User: The target is a type II toxin-antitoxin system toxin of the RelE/ParE family, from Aurantimonas, and the binder is a nanobody. What are we starting from?
Target sequence: MPLDVRFDPHAERDLDAIGEFIAKDSPANAVRFLDRVEGFCQKLAEFPEKGRARPDIAPGIRSYSFELRVQVAYRVEDDHLVILRILYAGQRYEDTPD
Starting nanobody: QVKLEESGGGLVQAGRSLRLSCAASEHFSIFRYMGWFRQAPGKERESVAVIFIAGDKKSYADSVKGRFTISRDNAKKTLYLQMNSLKPEDTAVYYCAAIRRSRVNALSWGQGTQVTVSS

Modelled complex:
Amino acid sequence: MPLDVRFDPHAERDLDAIGEFIAKDSPANAVRFLDRVEGFCQKLAEFPEKGRARPDIAPGIRSYSFELRVQVAYRVEDDHLVILRILYAGQRYEDTPD
Amino acid sequence: QVKLEESGGGLVQAGRSLRLSCAASEHFSIFRYMGWFRQAPGKERESVAVIFIAGDKKSYADSVKGRFTISRDNAKKTLYLQMNSLKPEDTAVYYCAAIRRSRVNALSWGQGTQVTVSS
């Protein structure tokens, strides 16, 4: 059964920042990109073990690449998938602001 | 569930101005972004202006920069598009759109309001 998807506040701010960045060139591209990222997160909830384990960050964290430029960091909790961060254009989890 | 209702369209002479309004049924804090889109006969719907709610960051299509301004009134739950220096090429149905901050991506559209710019 697919897990319920929840977004950490940091991930919500990541989505805002990415959308704003893309929209500088094209509001249409920003809207389409954000729609694809959110759709990917729903698909990830169907197969949450597909992501690479990241014990270097913390136990239980996984990451998965989306469209080469995006990393989705997440954790599987009881009955839901928590999207922790959405990292764009080579950003690393360790380098993101808290 | 989110309802969006556009108003303010009409027939206007080139060079004149119109202000479109979009009344939302929900407080804007539940949205990631809102925007104005338009569709001319025989063409695909295109984005005109987008506002990201949390940061109040506005972006415009090149064809409208300097002429159109997106704004909002949170208390009235209303999004605006001020359209100055209108051209015949701006003739289209204008749609308000919003997307929720949620676990489910739910893009909502208004019914559209016709803007016709005569030469």
């Amino acid at each position: 059964m697919p897990l319920d998807v929840r977004f950490d506040p940091h991930a919500e701010r990541d989505l805002d920042a990415i959308g704003e960045f893309i929209a500088k060139d094209s509001p249409a591209n920003a809207v389409r990109f954000l729609d694809r990222v959110e759709g990917f997160c729903q698909k990830l909830a169907e197969f949450p073990e597909k992501g690479r384990a990241r014990p270097d960050i913390a136990p239980g964290i996984r990451s998965y690449s989306f469209e080469l430029r995006v990393q989705v960091a997440y954790r599987v909790e009881d009955d839901h998938l928590v999207i922790l961060r959405i990292l764009y254009a080579g950003q690393r989890y360790e380098d993101t602001p808290d | 569930q989110v309802k969006l209702e556009e108003s303010g369209g009409g027939l206007v002479q080139a060079g004149r101005s119109l202000r479109l309004s979009c009344a939302a049924s929900e407080h804007f804090s539940i949205f990631r972004y809102m925007g104005w889109f338009r569709q001319a006969p025989g063409k695909e719907r295109e984005s005109v202006a987008v506002i990201f709610i949390a940061g109040d960051k506005k972006s415009y299509a090149d064809s409208v920069k300097g002429r159109f301004t997106i704004s909002r009134d949170n208390a009235k739950k209303t999004l605006y598009l001020q359209m100055n220096s209108l051209k015949p090429e701006d003739t289209a149905v204008y749609y308000c759109a919003a997307i929720r901050r949620s676990r489910v991506n739910a893009l909502s559209w208004g019914q559209g309001t016709q803007v016709t710019v005569s030469s």

Reply: Numbering runs sequentially along each chain. The nanobody sits mainly on the target's helices, from Glu12 to Gln42, and reaches a strand at Val5 to Phe7. This surface has two characters. Glu12, Asp16 and Glu38 make an acidic patch, which the binder's Arg32 (CDR1) and Arg101 (CDR3) meet with salt bridges. Beside it, Ala23, Pro27, Val31 and Leu34 offer a greasier face to the binder's Tyr33, Phe37, Ser47, Val50, Phe52 and Ser59. Both the structures and the verdicts here are computed from modelled interfaces, not measured.

User: Take phenylalanine 52 to arginine first. In CDR2, Phe52 lies against the target's Gly19, Glu20, Ala23 and Leu34. How does the mutant compare?

Reply: It is far inferior by the score, so the starting design remains the parent. The model gives no trustworthy placement for Arg52. Glu20 might seem to invite a positive charge, but the likely problem is that a charged chain replaces an aromatic ring in a largely nonpolar pocket.

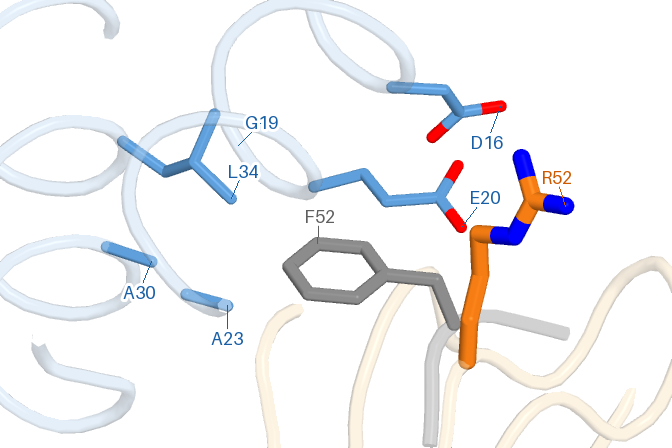
Phenylalanine 52 to arginine, with the old side chain in gray, the new one in orange and target residues including Gly19, Glu20, Ala23 and Leu34 in blue. Here and below, any dashes link polar atoms that lie close in one sampled model; the text counts only contacts that most of the models share.

User: Next, arginine 32 to histidine. Arg32 forms salt bridges with the target's Glu12, Asp16 and Glu38, hydrogen-bonds to the backbone of Glu12 and rests on Leu15. What happens?

Reply: The mutant is a much poorer predicted binder, and the parent stays. No reliable pose comes back for His32. Histidine is shorter and often uncharged, so it probably answers three acids less well.

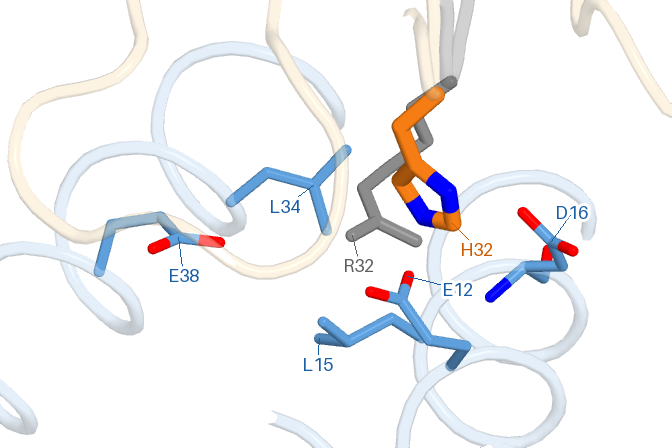
Arginine 32 to histidine, near the target's Glu12, Leu15, Asp16, Leu34 and Glu38.

User: What about arginine 32 to lysine, which keeps the positive charge among those same acids and beside Leu15?

Reply: Predicted binding is again far weaker, and the parent is unchanged. Lys32 has no dependable modelled contacts. Charge alone seems not to be enough; lysine's single amine may not replace the broader hydrogen-bonding group of arginine.

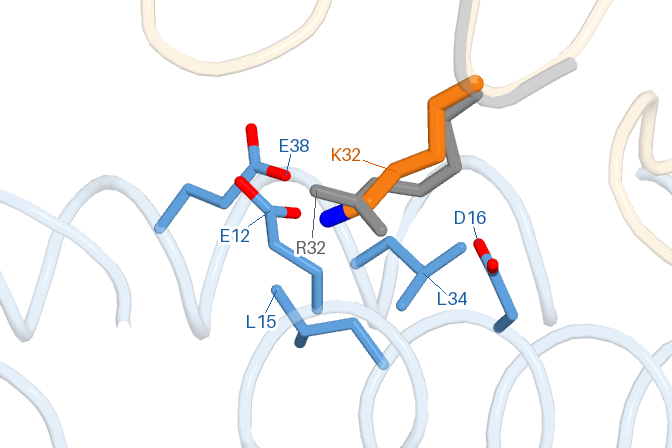
Arginine 32 to lysine, laid onto the parent's pose, near the target's Glu12, Leu15, Asp16, Leu34 and Glu38.

User: And arginine 32 to tyrosine? The contacts at stake are the same: the three acids, the Glu12 backbone and Leu15.

Reply: By the score this mutant is far inferior too, so the parent holds. The model cannot settle Tyr32 into a convincing position. A tyrosine can hydrogen-bond and offer a ring, but it brings no positive charge to the acidic patch, which is the likely cost.

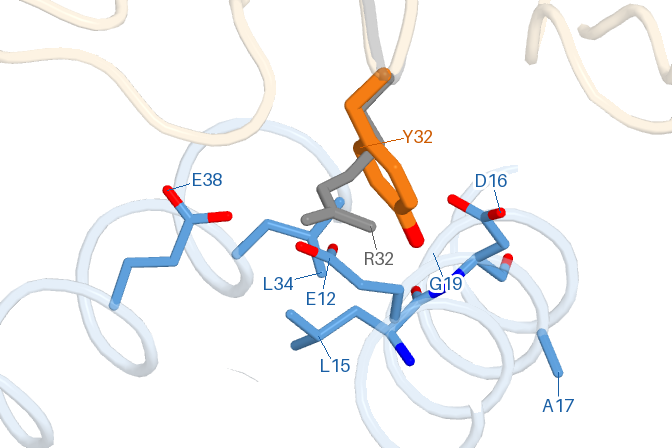
Arginine 32 to tyrosine, laid onto the parent's pose, near target residues including Glu12, Leu15, Asp16 and Glu38.

User: Moving to CDR3, try serine 102 to isoleucine. Ser102 only grazes the target's Phe7 and Glu12.

Reply: The mutant is a far poorer predicted binder and is not carried forward. Its pose is too uncertain to read contacts for Ile102. A bulky, greasy side chain near Glu12 may suit this spot badly, though such slight starting contacts don't explain so large a drop.

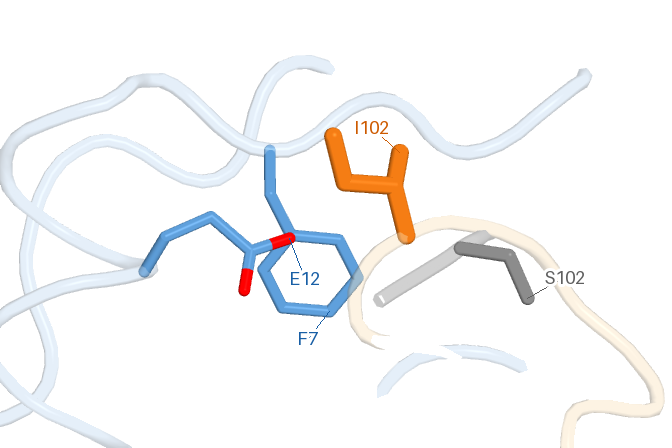
Serine 102 to isoleucine, near the target's Phe7 and Glu12.

User: Same position, serine 102 to glutamate. That puts an acid where Ser102 lightly touches Phe7 and Glu12. What does the model say?

Reply: Predicted binding is stronger, and this mutant becomes the parent. The backbone of residue 102 now hydrogen-bonds to Glu12. Nearby, Val104 lies against Phe7 and Glu38, and Asn105 hydrogen-bonds to Gln42. None of these contacts comes from the new carboxylate, so the gain may reflect a better-seated CDR3 rather than attraction to Glu12, which has the same charge.

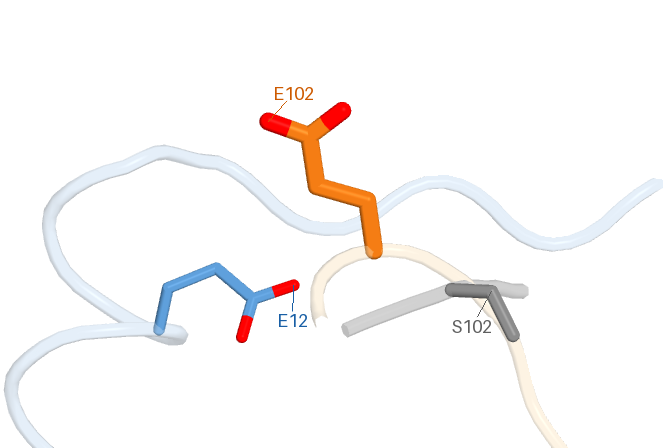
Serine 102 to glutamate, near the target's Glu12.

User: On that new parent, consider arginine 103 to threonine. Arg103, also in CDR3, makes only marginal contact with the target's Glu38.

Reply: It is far inferior by the score, and the Ser102-to-glutamate parent stays. Thr103 gets no well-defined pose. Losing a positive charge near an acid could hurt, but the faint contact seen before doesn't account for the size of the loss.

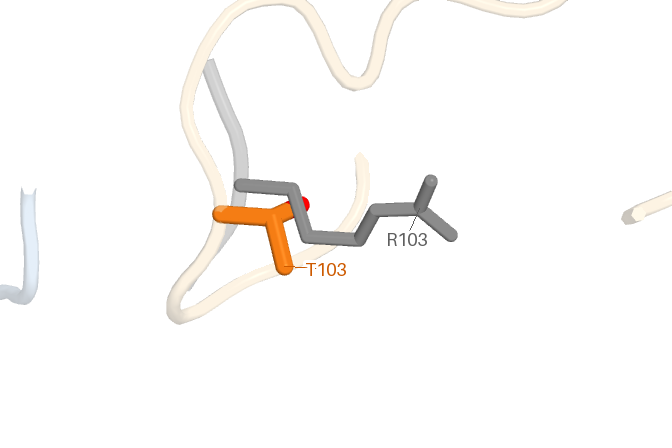
Arginine 103 to threonine, where no target residue is close enough to be drawn.

User: Back to CDR1 with arginine 32 to leucine. In this parent, Arg32 bridges Glu12 and Asp16, hydrogen-bonds to the Glu12 backbone and rests on Leu15.

Reply: This mutant is a much poorer predicted binder; the parent is kept. There is no credible placement for Leu32. Leucine could still favor Leu15, but it can neither pair with the acids nor hydrogen-bond through its side chain, which probably matters more.

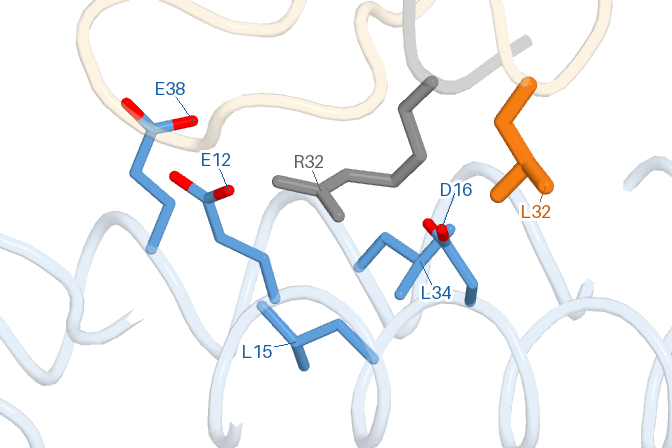
Arginine 32 to leucine, near the target's Glu12, Leu15, Asp16, Leu34 and Glu38.

User: How about arginine 103 to methionine? The old residue is the one that just reaches Glu38.

Reply: Predicted binding is far weaker, so the parent doesn't change. Met103 cannot be placed with confidence. Like threonine, methionine lacks the positive charge, but again the recorded contacts are too slight to explain the result.

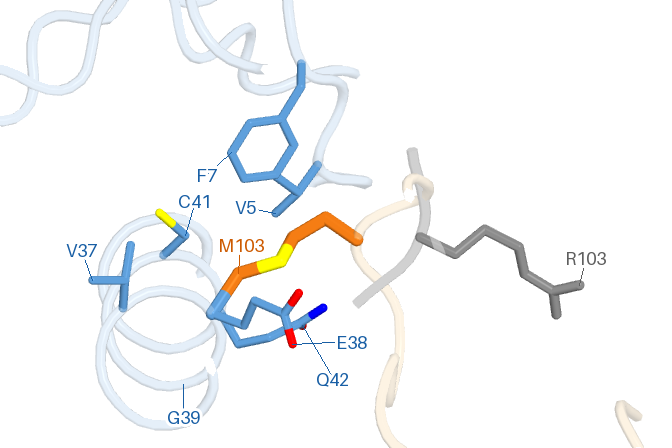
Arginine 103 to methionine, near target residues including Val5, Phe7, Glu38 and Gln42.

User: Now CDR2, glycine 55 to leucine. Gly55 has no side chain, and its backbone hydrogen-bonds to the target's Glu20.

Reply: The mutant is far inferior by the score and is dropped. The model finds no steady arrangement for Leu55. Added bulk may disturb the close approach that the backbone contact needs.

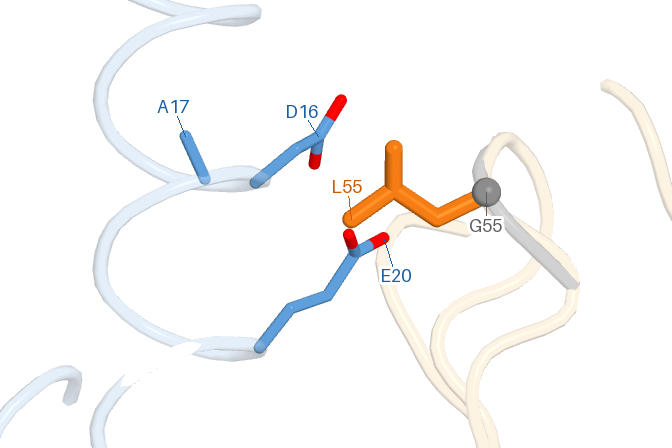
Glycine 55 to leucine, laid onto the parent's pose, near the target's Asp16, Ala17 and Glu20.

User: Then asparagine 105 to tyrosine, in CDR3. Asn105 hydrogen-bonds to the target's Gln42.

Reply: It is a far poorer predicted binder, and the parent remains. No firm pose emerges for Tyr105. Tyrosine can also hydrogen-bond, so its much larger size is the likelier difficulty.

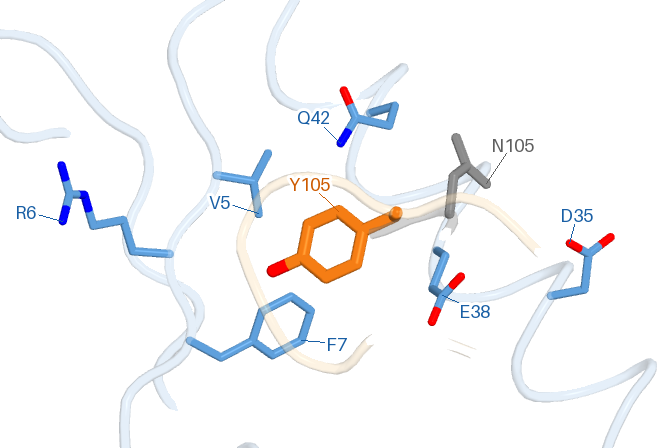
Asparagine 105 to tyrosine, near target residues including Val5, Phe7, Glu38 and Gln42.

User: Try lysine 57 to phenylalanine. In CDR2, Lys57 lies against the target's Glu20, an oppositely charged neighbor.

Reply: Predicted binding is stronger, and this mutant is the new parent, now carrying Glu102 and Phe57. Phe57 covers Glu20, Ala23 and Lys24, and Phe52 also reaches Ala30. The broad aromatic surface probably gains more here than the lysine's charge provided; no salt bridge to Glu20 was modelled before.

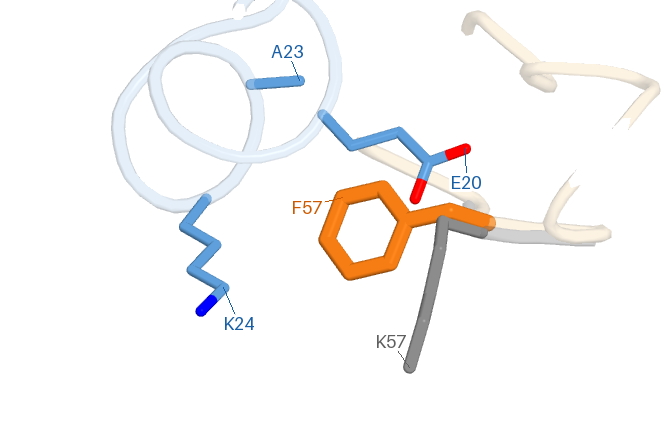
Lysine 57 to phenylalanine, near the target's Glu20, Ala23 and Lys24.

User: With that parent, what does phenylalanine 52 to tyrosine do? Phe52 now touches Gly19, Glu20, Ala23, Ala30 and Leu34.

Reply: The mutant is far inferior by the score, so the parent stays. Tyr52 has no pose worth trusting. The two side chains differ only by a hydroxyl, so that polar group is probably unwelcome against this mostly nonpolar surface.

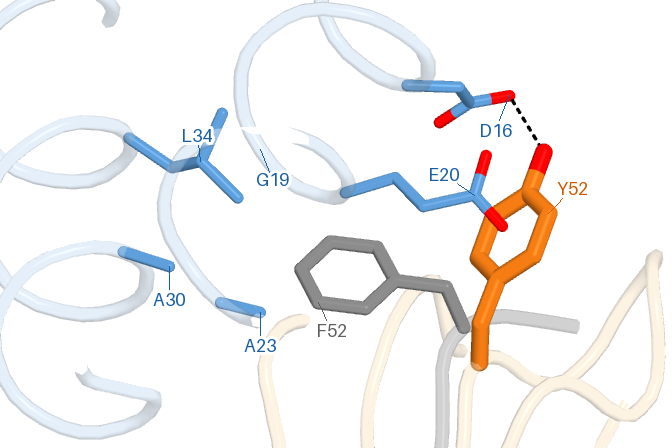
Phenylalanine 52 to tyrosine, near target residues including Gly19, Glu20, Ala23, Ala30 and Leu34.

User: Arginine 32 to lysine can be asked again, now that the parent has changed. Arg32 still bridges Glu12 and Asp16, hydrogen-bonds to the Glu12 backbone and touches Leu15.

Reply: Predicted binding is far weaker here as well, and the parent is retained. Lys32 is again left without a clear pose. The changed surroundings don't rescue it, which fits the idea that arginine's wider polar group matters along with its charge.

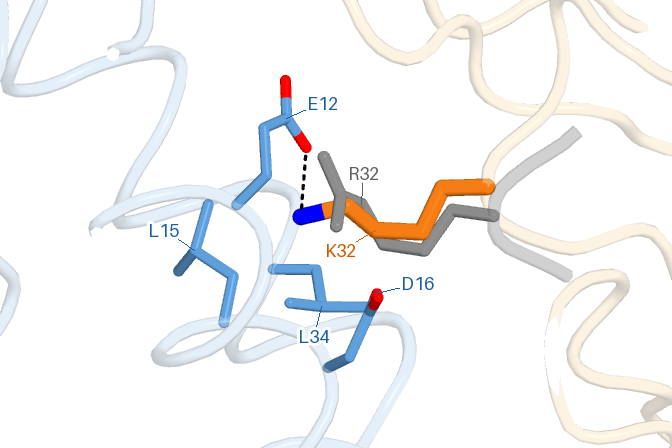
Arginine 32 to lysine in the later parent, near the target's Glu12, Leu15, Asp16 and Leu34.

User: Next is valine 104 to lysine, in CDR3. Val104 lies against the target's Val5, Phe7, Glu38 and Gln42.

Reply: The two are practically level by the score, so the parent stays. Lys104 only skims Glu38 and Gln42, while Arg32 gains contact with Leu34. Nonpolar contact is lost, and the nearby acid or the shift at Arg32 may offset it.

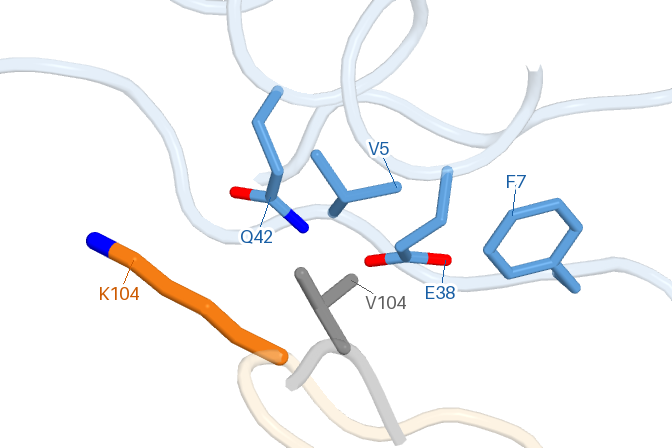
Valine 104 to lysine, near the target's Val5, Phe7, Glu38 and Gln42.

User: And phenylalanine 52 to tryptophan? It keeps an aromatic side chain over Gly19, Glu20, Ala23, Ala30 and Leu34.

Reply: This is a far poorer predicted binder, and the parent is unchanged. The model does not commit to a position for Trp52. Tryptophan is aromatic but larger, so the space available probably suits phenylalanine better.

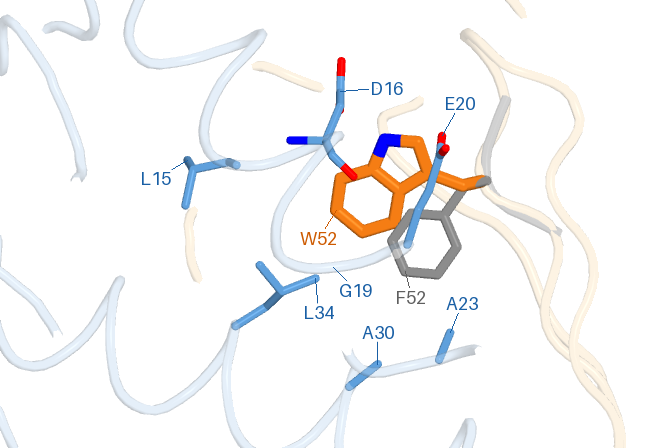
Phenylalanine 52 to tryptophan, laid onto the parent's pose, near target residues including Gly19, Glu20, Ala23, Ala30 and Leu34.

User: Serine 59 to valine, then. In CDR2, Ser59 hydrogen-bonds to the backbone of the target's Ala23 and touches Ala23 and Pro27.

Reply: The mutant is far inferior by the score and goes no further. Val59 yields no secure contacts. Valine can touch alanine and proline, but its side chain cannot hydrogen-bond, so the lost bond to Ala23 is a likely cause.

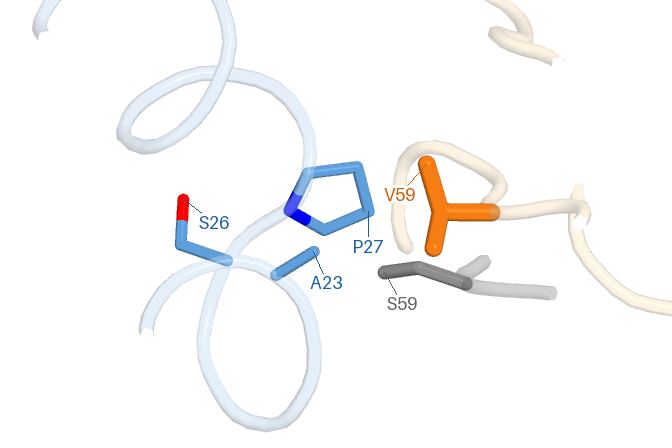
Serine 59 to valine, near the target's Ala23, Ser26 and Pro27.

User: What of isoleucine 99 to glutamine? Ile99, in CDR3, has only a glancing contact with the target's Glu38.

Reply: Predicted binding is stronger, and this mutant becomes the parent. Gln99 hydrogen-bonds to Glu38, a sensible match of polar partners. Arg101 also gains a salt bridge with Glu12, and residue 102 a backbone-to-backbone hydrogen bond with Phe7. There are losses too: Arg32's bridge to Asp16, Phe52's contact with Ala23 and Gly55's bond to Glu20.

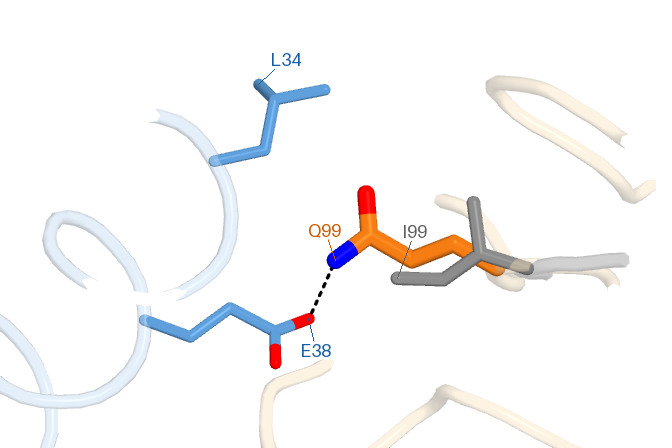
Isoleucine 99 to glutamine, near the target's Leu34 and Glu38.

User: So which design comes out on top, and what does it teach about this target?

Reply: The best is that last parent, with glutamate 102, phenylalanine 57 and glutamine 99. It is a far better predicted binder than the starting design, with a confidently modelled interface.
Final nanobody: QVKLEESGGGLVQAGRSLRLSCAASEHFSIFRYMGWFRQAPGKERESVAVIFIAGDFKSYADSVKGRFTISRDNAKKTLYLQMNSLKPEDTAVYYCAAQRRERVNALSWGQGTQVTVSS

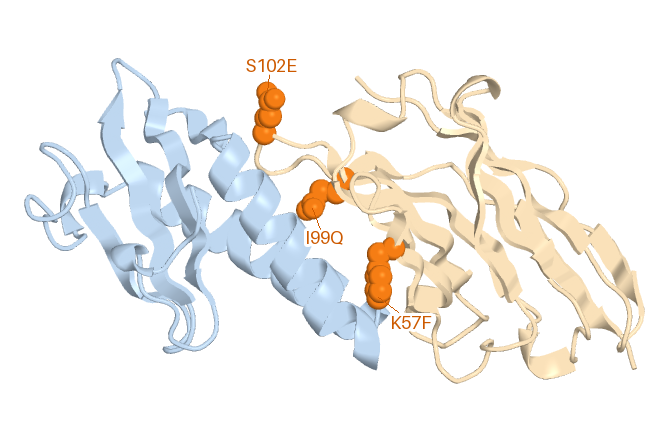
The whole final complex, with the target in pale blue, the binder in pale orange and the side chains that differ from the start as orange spheres.

The predictions favor a binder that serves both halves of the site. For the acidic patch, they favor arginine at 32: histidine, lysine, tyrosine and leucine all fall far behind, so neither positive charge nor bulk alone suffices. Arg101 adds salt bridges to Glu12 and Asp16, though no mutant tests it. Glutamine at 99 suits Glu38.

For the greasier face, they favor phenylalanine at 52, with arginine, tyrosine and tryptophan all far weaker by prediction. Phenylalanine at 57 adds aromatic cover over Glu20, Ala23 and Lys24. Serine at 59 fits where a small side chain can hydrogen-bond to Ala23's backbone.

The predictions also advise against leucine at Gly55, tyrosine at Asn105 and isoleucine at 102, where glutamate does better for reasons the contacts only partly show. Arg103 is best left alone, since threonine and methionine both score far lower, although its contacts don't say why. Position 104 looks more tolerant: valine and lysine come out about even. Whether any of these designs truly binds remains unknown.